The binder covered a patch of strands and loops on a C1q domain-containing protein from Pomacea canaliculata, where exposed valines and prolines lay among polar side chains. All structures and outcomes described here came from computation, and none was measured in an experiment.

Target sequence: MMEKEEEKKEKKRGGHEEIKRKASFLGQLPTTTDGRTNVPNQVPIHFSEVFDLGDGFNPVTGVYTAKYSGVYVINFQMYPDFTNEDFQVDLKMNGNLLVRSRTTEVTTYAASVSSGVSVRVRAGDQLWVETSREGIYWGSVHSFLSITLVTPEA

Starting binder, a 64-residue helical minibinder: MSLSKAEIRKNAAERYVAYLERNKGKSVSEKMLEELIEVAKSQGEDYAEITERFKRVLEIKRAQ

This is the structural model for those sequences.
């Protein structure tokens, strides 16, 4: 009786947690009428949800809060409408810089910045991206944030 | 020394609504503002002023 109960609890606990610990977010920069929008600098960028399995992204704050601990894969891209100026996009966790992508040369054509990283995240950790330059950026498929839990951990 | 997670989130929201006030809501649709209002309301008393600021941005945008 006791042996069966302990074995049942272990199987139930392991199986339920693995199946239910899913988190994946894709947000795209929202646009209005012409496919572009102005984005402030040094404010978490407010993406519009394409999907948010796990409800981690808060559109009021621009901050993703991890529901589960584990290894996440994070990708971002920002495509500016401006030229002849450099800029950078910072991925931050709990206010600390994790990854930076920047242009290092000024060209007559706009250039996007993008990066991807795998990072260990604890439940309750906060993730967001900021641009160094307020300006007009192209939305939809051109500018996005993707955050996906790949390996849940205890 | 460091800001709490709740303080970080609220500061982010305050910067965002200040930005939307400055640009008169041009960077977001009315539908998005309605959603922002709903979400801000759901976050309780700490966000009551932020909620009212979003409502004022929506009024300004509708008047355009």
């Amino acid at each position: 009786m006791m042996e069966k109960e302990e074995e049942k609890k272990e199987k139930k606990r392991g199986g339920h947690e693995e199946i239910k610990r899913k988190a994946s977010f894709l947000g795209q920069l929202p646009t209005t009428t012409d496919g572009r929008t102005n984005v402030p600098n040094q404010v978490p960028i407010h993406f519009s949800e394409v999907f948010d399995l796990g409800d981690g992204f808060n559109p009021v704050t621009g901050v993703y809060t991890a529901k589960y601990s584990g290894v996440y894969v994070i990708n971002f891209q920002m495509y500016p409408d401006f030229t002849n100026e450099d800029f950078q996009v910072d991925l931050k966790m709990n206010g600390n810089l994790l990854v930076r992508s920047r242009t290092t040369e000024v060209t007559t054509y706009a250039a996007s910045v993008s990066s991807g990283v795998s990072v260990r995240v604890r439940a309750g950790d906060q993730l967001w991206v900021e641009t160094s330059r307020e300006g007009i950026y192209w939305g939809s498929v051109h500018s996005f944030l993707s955050i996906t839990l790949v390996t849940p951990e205890a | 020394m460091s800001l709490s997670k709740a303080e970080i989130r609220k500061n982010a929201a305050e910067r965002y609504v200040a930005y939307l006030e400055r640009n008169k809501g041009k960077s977001v649709s009315e539908k998005m503002l309605e959603e922002l209002i709903e979400v801000a309301k759901s976050q309780g008393e700490d966000y009551a002023e932020i909620t009212e600021r979003f409502k004022r941005v929506l009024e300004i945008k509708r008047a355009q």

Each candidate carried mutations made on the incumbent, the best binder up to that point.

## Candidate 1: Y16S

Y16S sharply reduced predicted binding. In helix 1, the binder's Tyr16 had rested against target Val43 and His46; with serine, the binder could not be placed reliably. Serine was probably too small to cover that surface.

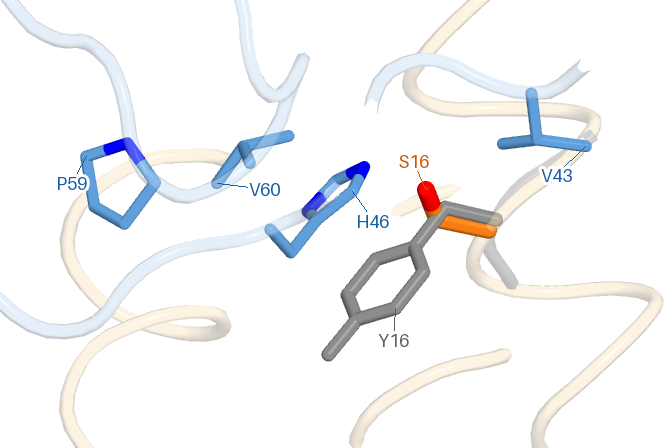
Y16S overlaid on the incumbent's pose, with the old side chain gray, the new one orange, and target Val43, His46, Pro59 and Val60 blue. These views use one predicted model apiece and draw its polar contacts as dashes; the description keeps to bonds found in a majority of the models.

## Candidate 2: A12S+A13V

With A12S+A13V, predicted binding was greatly reduced. These helix 1 alanines had fitted against target Pro44, Val60 and Thr61, and the variant's pose was uncertain. Added polarity or bulk may have disturbed a close fit, but neither mutation was tested alone.

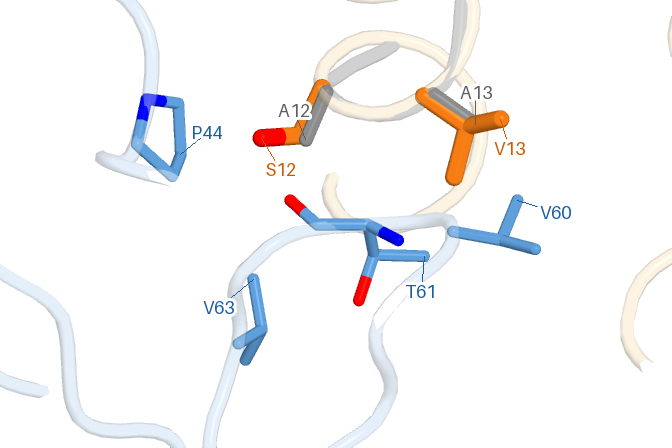
A12S+A13V overlaid on the incumbent's pose beside target Pro44, Val60 and Thr61.

## Candidate 3: Y16T+L36W

Y16T+L36W strongly reduced predicted binding and left no dependable pose. The binder lost its Tyr16 ring, while Leu36 in helix 2, previously against target Pro59 and Val60, became much bulkier. Lost packing, crowding or both could have been responsible.

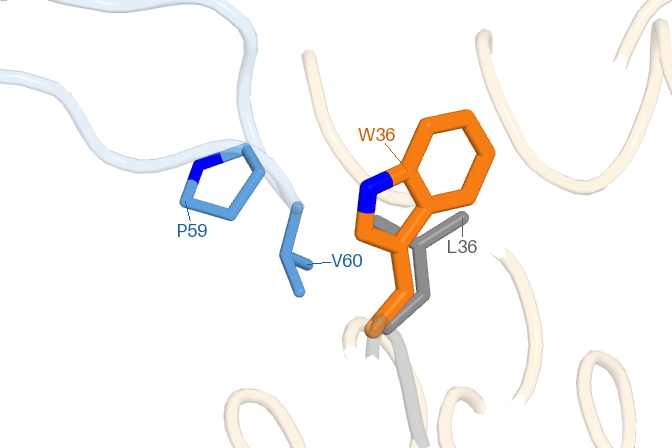
L36W overlaid on the incumbent's pose near target Pro59 and Val60.

## Candidate 4: Y19F

Y19F reduced predicted binding. The binder's Tyr19, in helix 1, had touched target Pro40 and hydrogen-bonded to the side chain and backbone of Asn38. Phenylalanine lacks the hydroxyl, and the uncertain pose suggested that those bonds helped seat this incumbent.

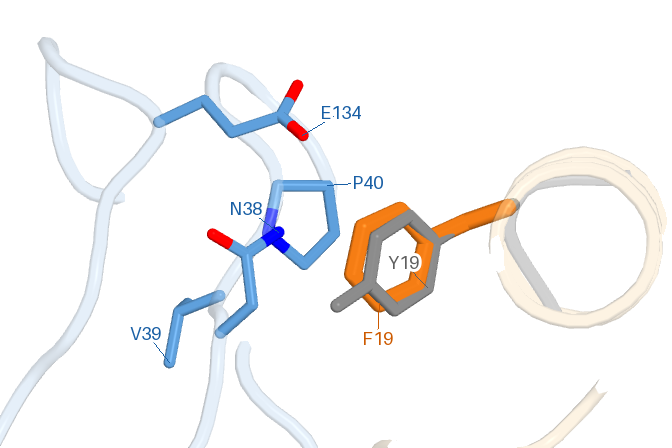
Y19F overlaid on the incumbent's pose near target Asn38 and Pro40.

## Candidate 5: Y19M

After Y19M, predicted binding was reduced, with no trustworthy placement. Flexible methionine offered neither a hydroxyl for target Asn38 nor a flat ring for Pro40.

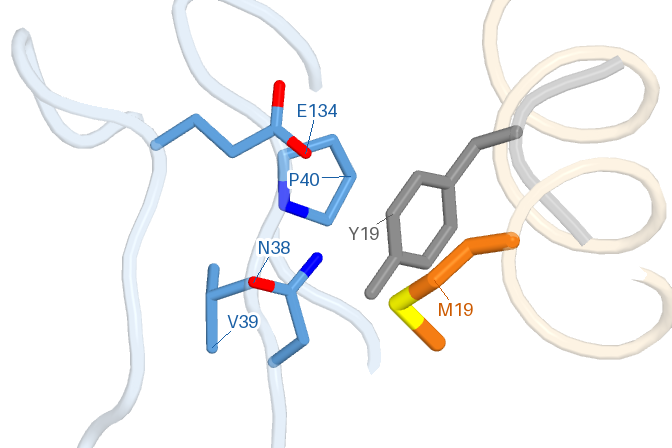
Y19M beside target Asn38, Val39, Pro40 and Glu134.

## Candidate 6: Y16D

Y16D greatly reduced predicted binding, and the pose was unresolved. Aspartate removed the ring that had met target Val43 and His46 and introduced a charge that was probably costly to bury.

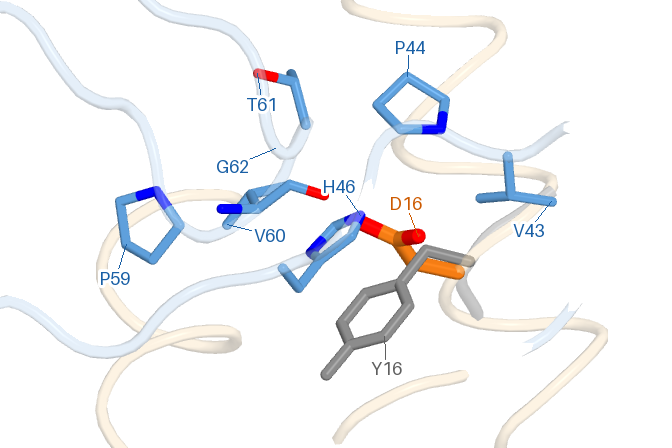
Y16D overlaid on the incumbent's pose near target Val43, His46 and Val60.

## Candidate 7: M32F

M32F greatly improved predicted binding and gave a new incumbent. In helix 2, the binder's Met32 had only grazed target Ser48, whereas phenylalanine lay against Pro30, Phe47, Ser48 and Pro59. The rigid ring plausibly covered an underused, largely nonpolar patch.

Elsewhere, binder Arg9 gained contact with target Val63 and a hydrogen bond to Gln126, while binder Lys5 and Ala13 lost some contacts.

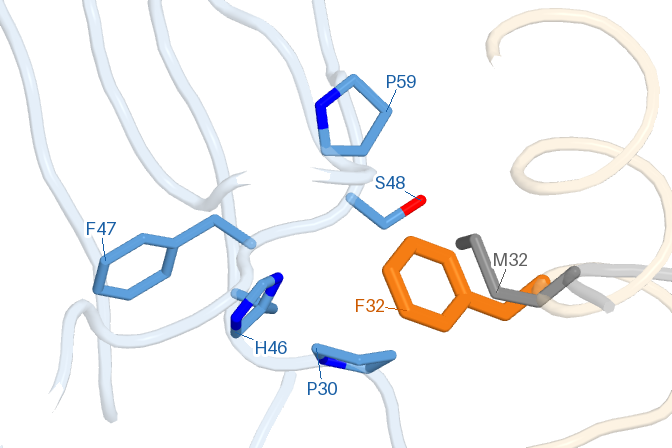
M32F among target Pro30, Phe47, Ser48 and Pro59.

## Candidate 8: R9Q

With R9Q, predicted binding improved, and the mutation was carried forward alongside M32F. This helix 1 residue gave up its contacts with target Gln126 and formed hydrogen bonds to Thr61 and Thr65, while still touching Thr61 and Val63. The shorter, neutral amide appeared to suit the threonine hydroxyls. Binder Lys5 also recovered a backbone hydrogen bond to target Gln126.

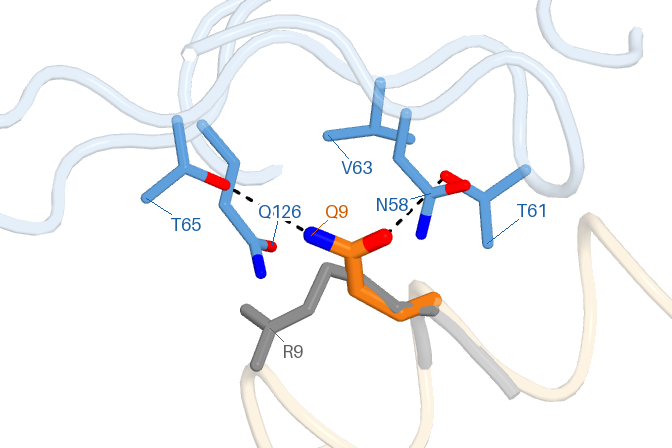
R9Q near target Thr61, Val63, Thr65 and Gln126.

## Candidate 9: F32L+F54P

F32L+F54P severely reduced predicted binding, and no convincing pose emerged. Leucine replaced the binder's ring beside target Pro30 and Ser48. Proline replaced the ring against target Val60 and may also have disrupted helix 3. The two effects could not be separated.

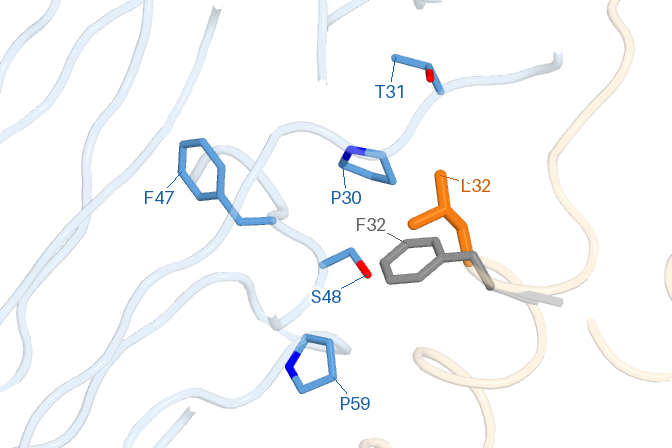
F32L overlaid on the incumbent's pose near target Pro30, Phe47, Ser48 and Pro59.

## Candidate 10: Q43Y

Q43Y left predicted binding much reduced. Like the glutamine it replaced in helix 2, tyrosine hydrogen-bonded to target Asn58, and it added packing there, so local contacts did not explain the loss. Binder Glu35 now sat near target Glu49, a possible source of repulsion.

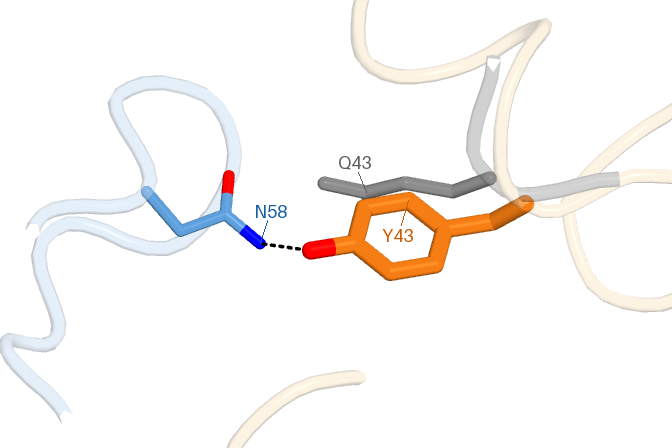
Q43Y beside target Asn58.

## Candidate 11: Y16T

On its own, Y16T sharply reduced predicted binding. The incumbent's Tyr16 had leaned on target His46, and the threonine variant had no reliable pose. As with serine and aspartate, a short polar side chain seemed unable to replace the ring.

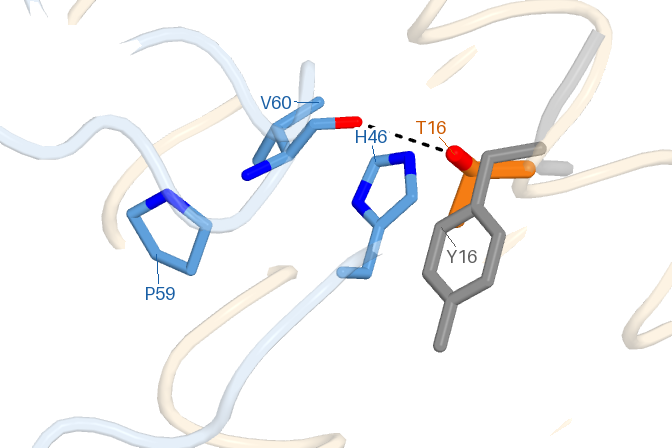
Y16T near target His46, Pro59 and Val60.

## Candidate 12: K26Q+Q43N

For K26Q+Q43N, predicted binding was reduced. Binder loop position 26 only brushed target Thr32 before and after. At binder position 43, the shorter asparagine lost the hydrogen bond to target Asn58, making insufficient reach a likely cause, though Q43N was not tested alone.

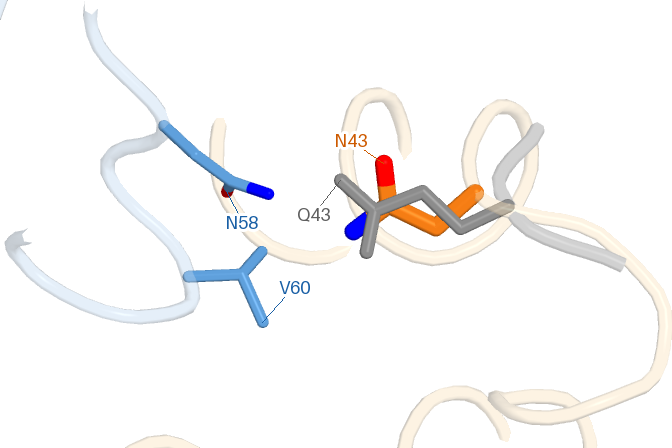
Q43N near target Asn58 and Val60.

## Candidate 13: Y16Q+Y19I

Y16Q+Y19I heavily reduced predicted binding and left the placement in doubt. Helix 1 lost both the ring against target His46 and the tyrosine engaging Asn38 and Pro40. Either loss could have contributed.

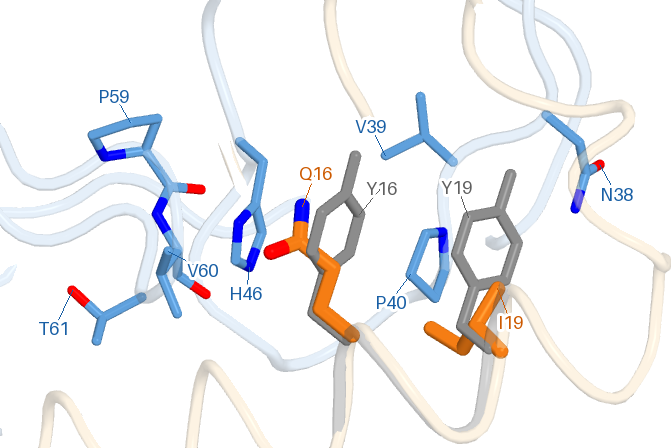
Y16Q+Y19I overlaid on the incumbent's pose near target Asn38, Pro40 and His46.

## Candidate 14: Y19F+E35M

Y19F+E35M improved predicted binding, and both mutations entered the incumbent. Binder position 19 lost its hydrogen bond to the target Asn38 backbone, but its ring kept Asn38 and Pro40 and reached Val39 and Glu134. In helix 2, binder Glu35 had skimmed target Ser48 and Pro59; methionine settled against Pro59, a reasonable nonpolar match. Binder Tyr47 gained target Thr61, while binder Phe32 lost target Phe47 and Pro59.

Y19F alone had reduced predicted binding on the starting design. The difference could have come from E35M, from the mutations retained in between, or from their combination.

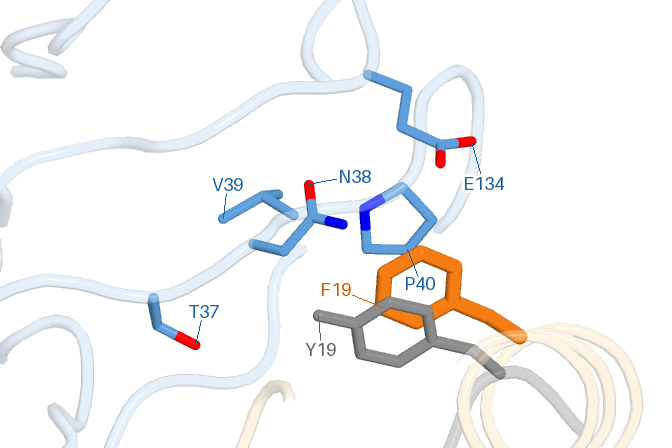
Y19F among target Asn38, Val39, Pro40 and Glu134.

## Candidate 15: A12R

With A12R, predicted binding was strongly reduced. Arginine in helix 1 kept target Pro44 but traded Thr61 for Val63 and Trp128. Despite some gains elsewhere, binder Ile8 lost target Trp128, and binder Lys5 and Gln9 lost hydrogen bonds to target Gln126 and Asn58, respectively. The long side chain probably unsettled its neighbours.

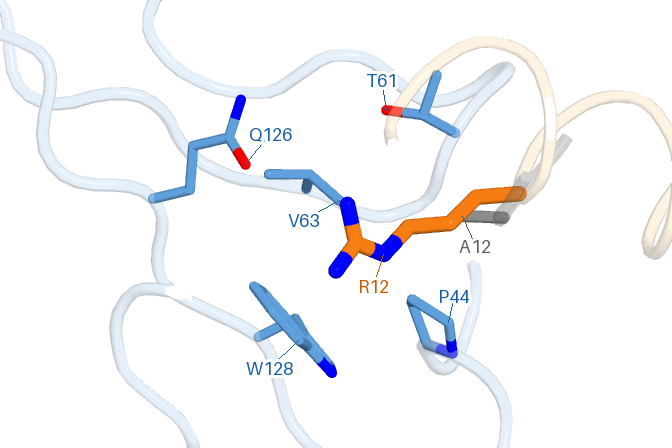
A12R near target Pro44, Thr61, Val63 and Trp128.

## Candidate 16: S27D

S27D left predicted binding essentially unchanged, and the incumbent stayed. Both versions of this binder loop residue touched target Asn38 and hydrogen-bonded to Thr37. That bond used the binder's backbone, which may explain the tolerance.

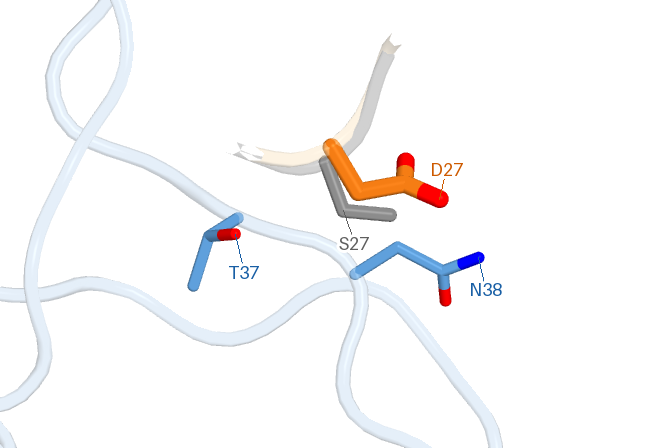
S27D beside target Thr37 and Asn38.

## The final design

Candidate 14 was the best overall, carrying R9Q+Y19F+M32F+E35M. Its predicted binding was greatly improved over the start, and its interface was modelled with confidence.

Final sequence: MSLSKAEIQKNAAERYVAFLERNKGKSVSEKFLEMLIEVAKSQGEDYAEITERFKRVLEIKRAQ

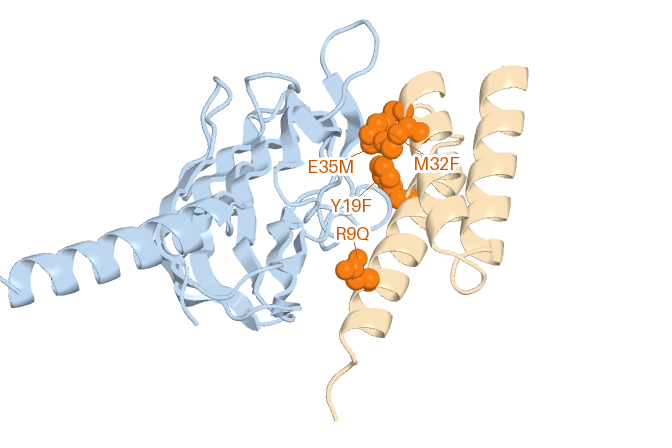
The final complex, with the target pale blue, the binder pale orange, and side chains that differ from the start as orange spheres.

## What the target wants

The predictions favored aromatic rings at three binder positions: Tyr16 against target His46, Phe32 against target Pro30 and Ser48, and position 19 against target Asn38 and Pro40. Phenylalanine at 19 was favored only in the later design, together with Met35 on target Pro59. Binder Leu36, Val39, Ala40, Tyr47 and Phe54 formed a largely nonpolar cover over target Val60.

For polar contacts, the predictions favored glutamine at binder position 9, reaching target Thr61 and Thr65, and at 43, reaching target Asn58. They also favored keeping the small alanines at binder positions 12 and 13, while position 27 accepted serine or aspartate.

The changes to avoid in the binder, according to the predictions, were short polar residues at 16, arginine at 12, methionine at 19 and tyrosine at 43. Tryptophan at 36, leucine at 32, asparagine at 43 and proline at 54 were also suspect, although each was seen only alongside another mutation.